The target is the quinol monooxygenase YgiN from Nocardia transvalensis.

Target sequence: MSEVIERFAQACRREPGCLSYDVFRSVEQPERFLSVEQYADREAFAAHRNSDHFREIGQGELLAVAVTRTVRTFTGAEPVPPKA

Starting minibinder sequence: MIPLLTLLSFSKGVSEEENDKILTEFAAAIREGNLEKLREILSKYEVVASGSRTAEEFVKEIEEQQ

The predicted pose of the binder on its target:
């Protein structure tokens, strides 16, 4: 799992619209990871979700090794609905 | 410009409900500018993945964005 997370993080950071990508691992539950990502605007986030690495690594590889994946997205302090 | 913040939790053997609770608490702390709560949550985590900021560096950036 951590190798897949590492590759996904590096690919995301290469996006021109990705401002930051930080990954944390729970000390008490080492199978649990928290990634915190910032994107410049809604268009940058759309580009992220339409990227090859999002499809191939994020949806493909992470889903294959992760049992549970939960995502919450916000613009400023407001939540943003998930999009297909 | 208003940055989009995405919080993602993945877990092996942990329920979606447990993940959602943590993300909700973390997002609420960011939304409220509750830096003490952010430090408390992140104190239970270690930094992984090359290039990730430490918890202290992350909290400082959130403070500067407030």
């Amino acid at each position: 799992m951590s190798e897949v997370i590492e590759r996904f993080a590096q690919a995301c950071r290469r996006e021109p619209g990705c401002l930051s990508y930080d990954v944390f691992r729970s000390v008490e539950q080492p199978e649990r990871f928290l990634s915190v990502e910032q994107y410049a605007d809604r268009e940058a986030f759309a580009a992220h979700r339409n990227s090859d690495h999002f499809r191939e690594i994020g949806q493909g590889e992470l889903l294959a090794v992760a049992v549970t994946r939960t995502v919450r997205t916000f613009t400023g302090a407001e939540p943003v609905p998930p999009k297909a | 410009m208003i940055p989009l913040l995405t919080l993602l939790s993945f877990s092996k053997g942990v329920s979606e409900e447990e993940n959602d609770k943590i993300l909700t608490e973390f997002a609420a702390a960011i939304r409220e500018g509750n830096l003490e709560k952010l430090r408390e949550i992140l104190s239970k985590y270690e930094v992984v993945a090359s290039g990730s900021r430490t918890a202290e560096e992350f909290v400082k950036e959130i403070e500067e964005q407030q």

All structures and binding outcomes here are predictions from modeled complexes, not measurements.

Would you keep or drop a variant with the binder substitutions L23F and R53H? Either way; predicted binding hardly shifts. In the first helix, F23 retains leucine's contacts with target T70 and R72 and adds L34 and V71. Loop residue H53 trades a salt bridge with target D22 for a hydrogen bond and loses target S20. The starting design remains the baseline.

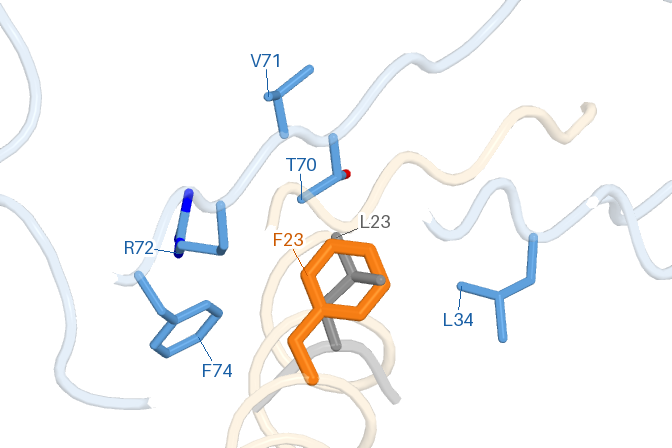
L23F beside target L34, T70, V71 and R72, with the old side chain gray, the new one orange and target residues blue. The close-ups each come from a single predicted structure, whose polar contacts are dashed; a bond that most other predictions lack is treated as absent in the text.

Is binding gained or reduced with N19S, F26M and E61Y? Neither; it is predicted to stay about the same. Among these helical positions, S19 loses the hydrogen bond to target T70, M26 rests against target L34 instead of V36, and Y61 gains a hydrogen bond to target Q38. Gains and losses may cancel, and the baseline stands.

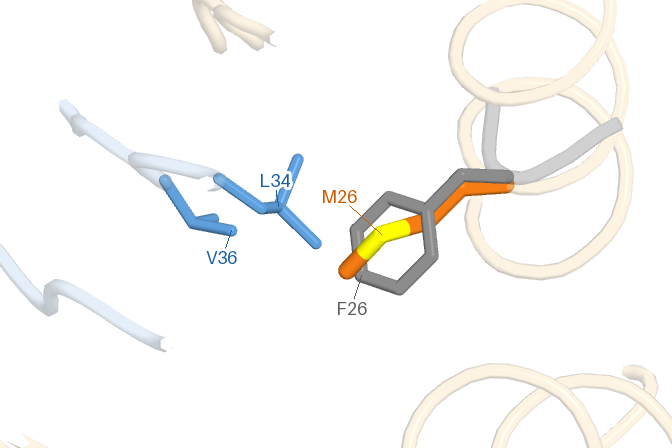
F26M with target L34 and V36.

What would you expect P3V, L4N and V48A to do to binding strength, if anything? Strengthen it greatly, by prediction. The binder's first strand slides two residues along its partners. V3 pairs its backbone with target F74, whereas P3 paired with G76. L4 paired with target Y39, but N4 pairs with E37 and hydrogen bonds through its side chain to E37 and T73. Loop residue A48 keeps valine's contacts. The new register plausibly fits better, though no single substitution can take the credit. This variant becomes the baseline.

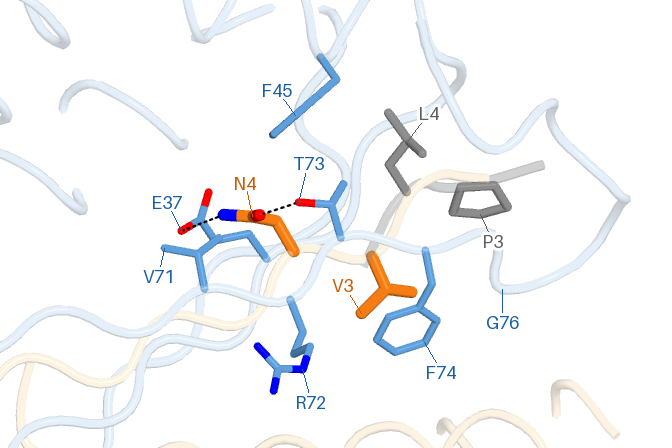
L4N and P3V near target E37, F45, T73 and F74, with the old binder laid onto the new pose.

Do T6F, L7V and S9A leave the binder's affinity intact? No, predicted affinity drops sharply. All sit in the first strand and keep their backbone pairing, and F6 even adds contacts with target L63 and V71. The contacts do not explain the loss, although a bulky ring could strain this closely paired strand. The variant is discarded.

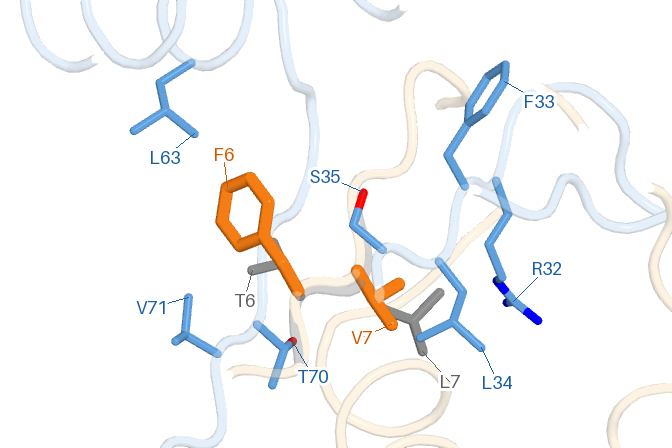
T6F and L7V among target R32, L34, S35, L63, T70 and V71.

Does the variant with F10N, Y45D and S52L enhance binding? No, modeled binding is greatly reduced. In the loop after the first strand, F10 nestles among target M1, E31, F33, V65 and A66, while N10 packs only against M1. In the second strand, D45 loses target S26 and L34, and loop residue L52 gives up hydrogen bonds to target R13 and V23. Stripping away both aromatic packing and polar bonds probably accounts for the fall. The baseline is unchanged.

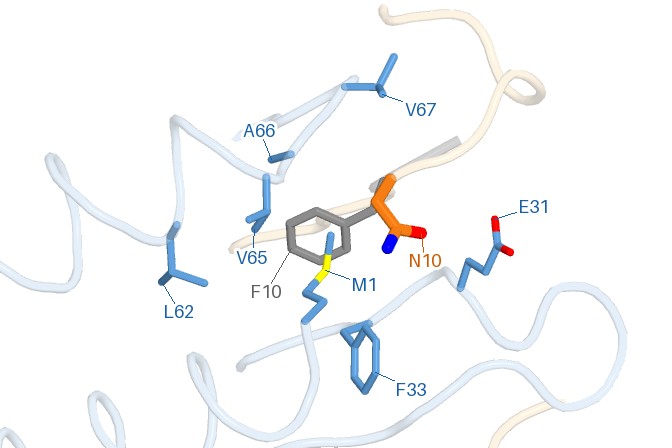
F10N with target M1, E31, F33, V65 and A66.

Would you keep or drop N4K, L7E and S9Y? Drop them; predicted binding suffers badly. K4 forms a salt bridge with target E37 but loses the bond to T73 and approaches the positive R69. E7 bridges to target R32 but leaves L34, and Y9 extends toward target Q29, E31 and R32. The new salt bridges may not repay the cost of placing charge and bulk along this strand.

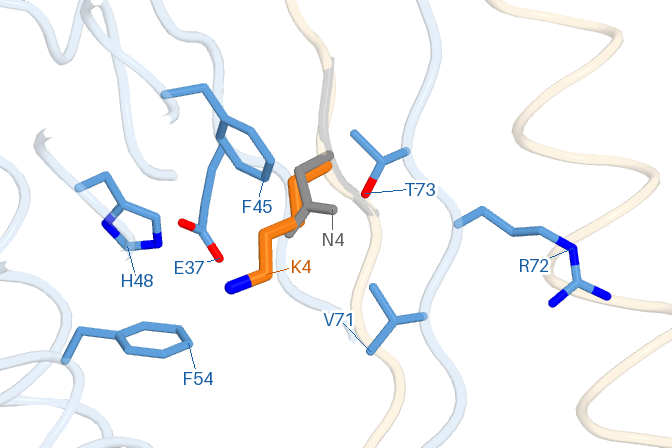
N4K near target E37, F45, H48, V71 and T73.

Is binding gained or reduced with M1P and S50P? Neither; the prediction barely moves. At the binder's tip, P1 keeps the backbone bond to target G76 but sheds methionine's packing on L19, Q38 and G76. Loop residue P50 loses hydrogen bonds to target E6 and Q10, yet packs against E6 and still bonds to R13. The lost contacts seem dispensable, and neither substitution is carried forward from this trial.

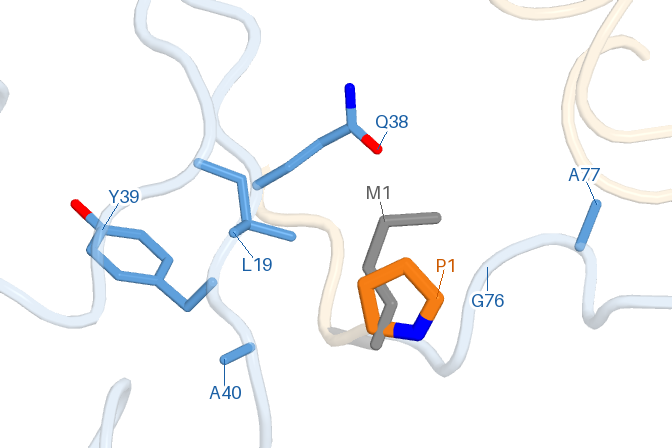
M1P near target L19, Q38 and G76.

How would you expect L5Y and L23W to affect binding strength? They are predicted to weaken it greatly. In the first strand, Y5 keeps target V36 and F74 but no longer packs against R72. In the first helix, W23 exchanges target V71 for F74, while binder V3 and I30 lose hold of that residue. Since F23 was tolerated earlier, the trouble may be these larger rings crowding the same patch. Both leucines stay.

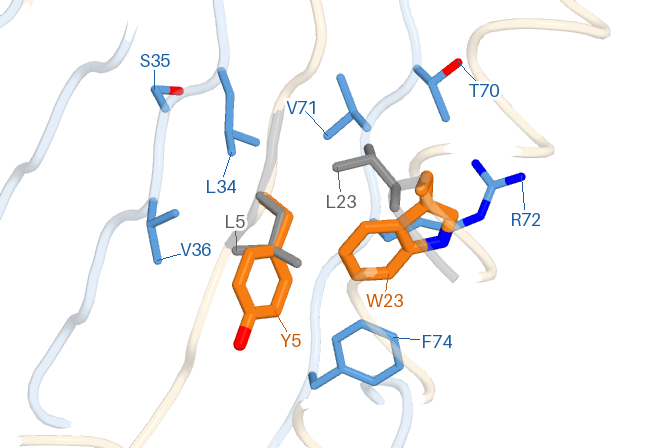
L5Y and L23W with target V36, T70, V71, R72 and F74.

Do S11L, A27N and A48E leave affinity intact? No, computed affinity drops. Loop residue L11 still touches target E31, and helical N27 still touches target F74. E48 adds a hydrogen bond to target S2 but puts a charge beside V23, F24 and F33, where valine and alanine both fit. Burying polar groups is a possible cause, as the contacts otherwise change little. The baseline holds.

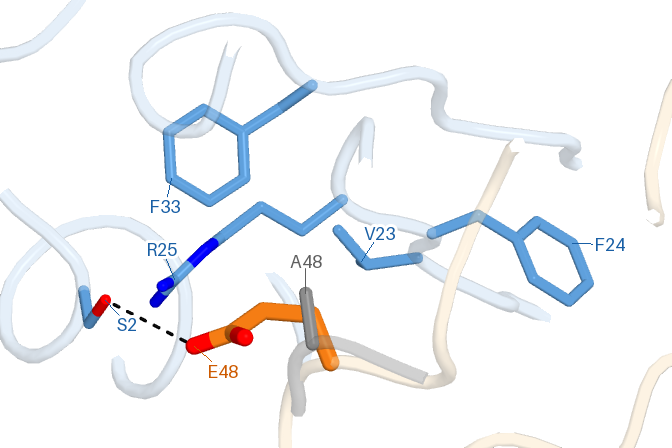
A48E with target S2, V23, F24, R25 and F33.

Does the variant with I2V and I30L enhance binding? No, predicted binding is essentially unaltered. V2, in the first strand, preserves the pairing with target Y39 and the packing against D41, R42 and F45. Helical L30 meets target F74 as isoleucine did. Both sites appear to accept a similar aliphatic side chain, and the baseline stays.

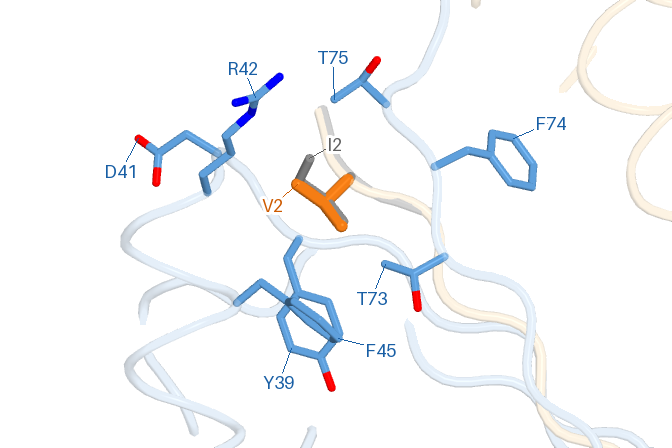
I2V with target Y39, D41, R42 and F45.

Would you keep or drop N19D, E46Q and F58L? Either way; modeled binding stays about level. Helical D19 swaps a hydrogen bond to target T68 for a salt bridge with R32. In the second strand, Q46 loses the salt bridge with target R25 but retains the backbone pairing, which may matter more. L58, in the last helix, keeps target V36 and adds F24. None is adopted.

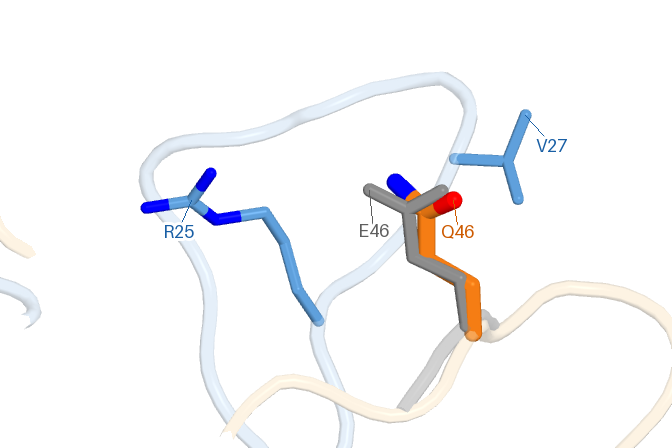
E46Q with target R25 and V27.

Is binding gained or reduced with V14I, I30L and Y45F? Gained, according to the prediction. Loop residue I14 reaches beyond target R32 to Q29 and E31, and L30 stays against target F74. F45 retains tyrosine's contacts with target F24, R25, S26 and L34 and adds R32. Because I30L made little difference alongside I2V, fuller nonpolar packing at positions 14 and 45 is the likelier cause. All three enter the baseline.

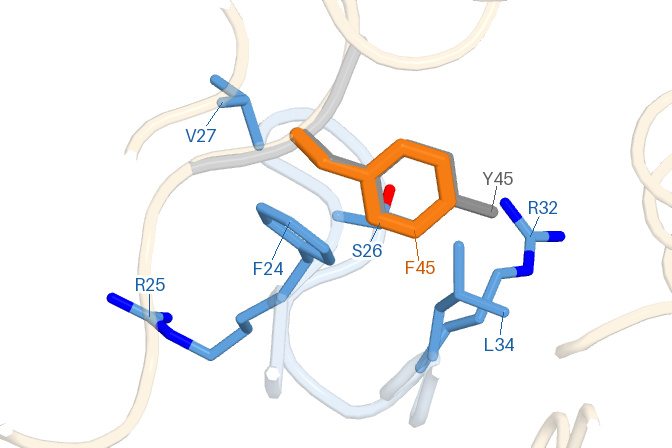
Y45F with target F24, R25, S26, R32 and L34.

What would you expect V3A, S9G and K44R to do to binding? Very little, by prediction. A3 still pairs with and touches target F74, G9 still pairs with target V67 and T68, and R44, ending the second helix, keeps its backbone bond to target V27. These positions seem to work largely through the main chain. The baseline is retained.

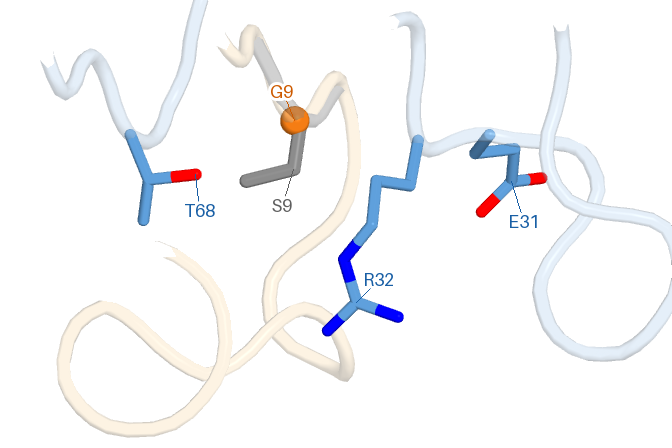
S9G near target E31, R32 and T68.

Do M1P and A55P leave affinity intact? No, predicted affinity actually increases. P1 loses target L19 but packs against Q38 and G76, keeping the backbone bond to G76. In the last helix, A55 only grazed target F24, whereas P55 rests on it, now joined by binder F58. M1P brought no gain when paired with S50P, so A55P may be responsible, though it is never tested alone. Both prolines join the baseline.

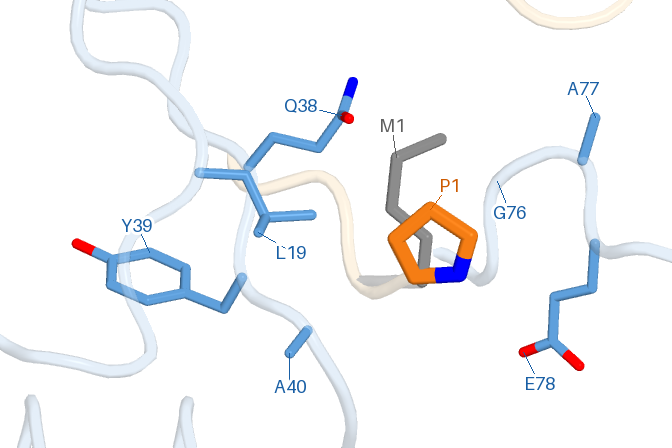
M1P near target L19, Q38 and G76.

Does the variant with S9K and R53H enhance binding? No, predicted binding falls steeply. K9 loses serine's side-chain bond to target T68 and reaches Q29 and E31, forming a salt bridge with E31 but lying close to the positive R32. H53 again replaces the salt bridge to target D22 with a hydrogen bond. As R53H was tolerated in the first trial, suspicion falls on the long, charged lysine. The variant is set aside.

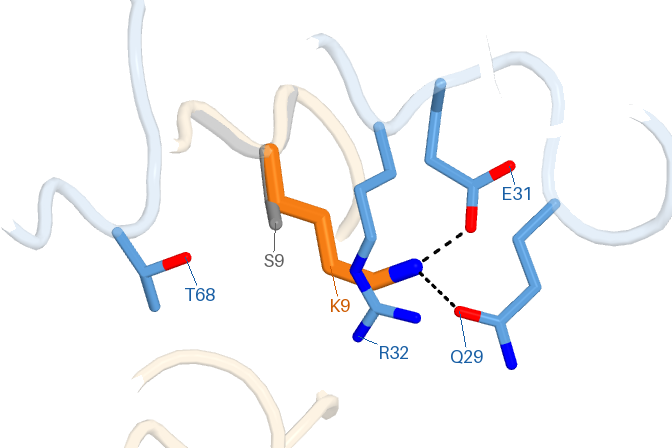
S9K with target Q29, E31, R32 and T68.

Would you keep or drop F10K, R31D and E46L? Drop them; modeled binding suffers heavily. K10 keeps its backbone bond to target E31 but gives up the ring's packing against E31, F33, L62, V65 and A66. Helical D31 leaves target F74, while L46 preserves its contacts with target R25 and V27. As with F10N, vacating a hydrophobic pocket is the likely cost, though neither substitution is tested alone.

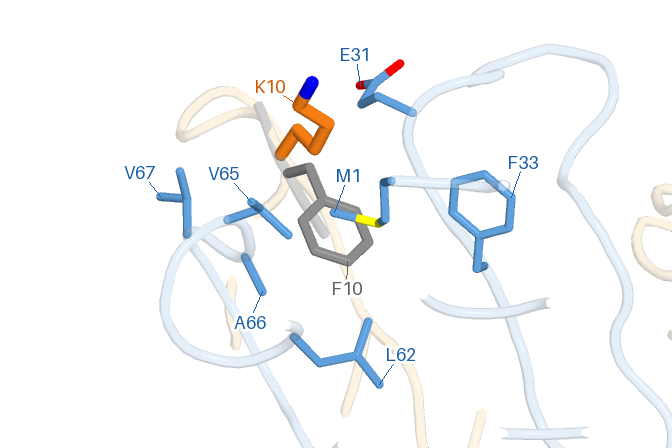
F10K with target M1, E31, F33, L62, V65 and A66.

The best design overall is the baseline reached with M1P and A55P, which also carries P3V, L4N, V14I, I30L, Y45F and V48A. It is predicted to bind far better than the starting design.

Final minibinder sequence: PIVNLTLLSFSKGISEEENDKILTEFAAALREGNLEKLREILSKFEVAASGSRTPEEFVKEIEEQQ

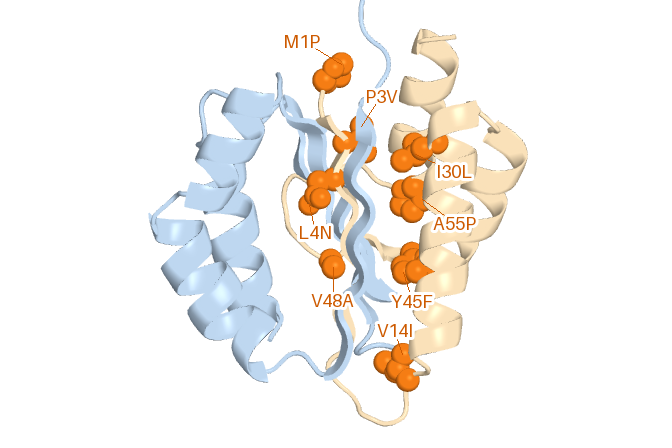
The final complex, with the target pale blue, the binder pale orange and side chains that differ from the start as orange spheres.

For this target, the predictions favor a binder strand that pairs with target F33 to Y39 on one side and V67 to F74 on the other, in the register that puts binder N4 beside target E37. That strand does best with an aliphatic residue at 2, leucines at 5 and 7, threonine at 6, and serine or glycine at 9. Binder F10 should fill the pocket around target F33, L62, V65 and A66.

A second stretch of backbone pairing runs along target V23 to V27, best supported by phenylalanine at binder position 45 and a small nonpolar residue at 48. Nonpolar side chains at binder positions 14, 23, 30 and 55 cover target R32, T70, F74 and F24, respectively. The predictions disfavor polar replacements for the binder's aromatic anchors, oversized rings near target F74, and added bulk or charge along the first strand, even when a new salt bridge forms.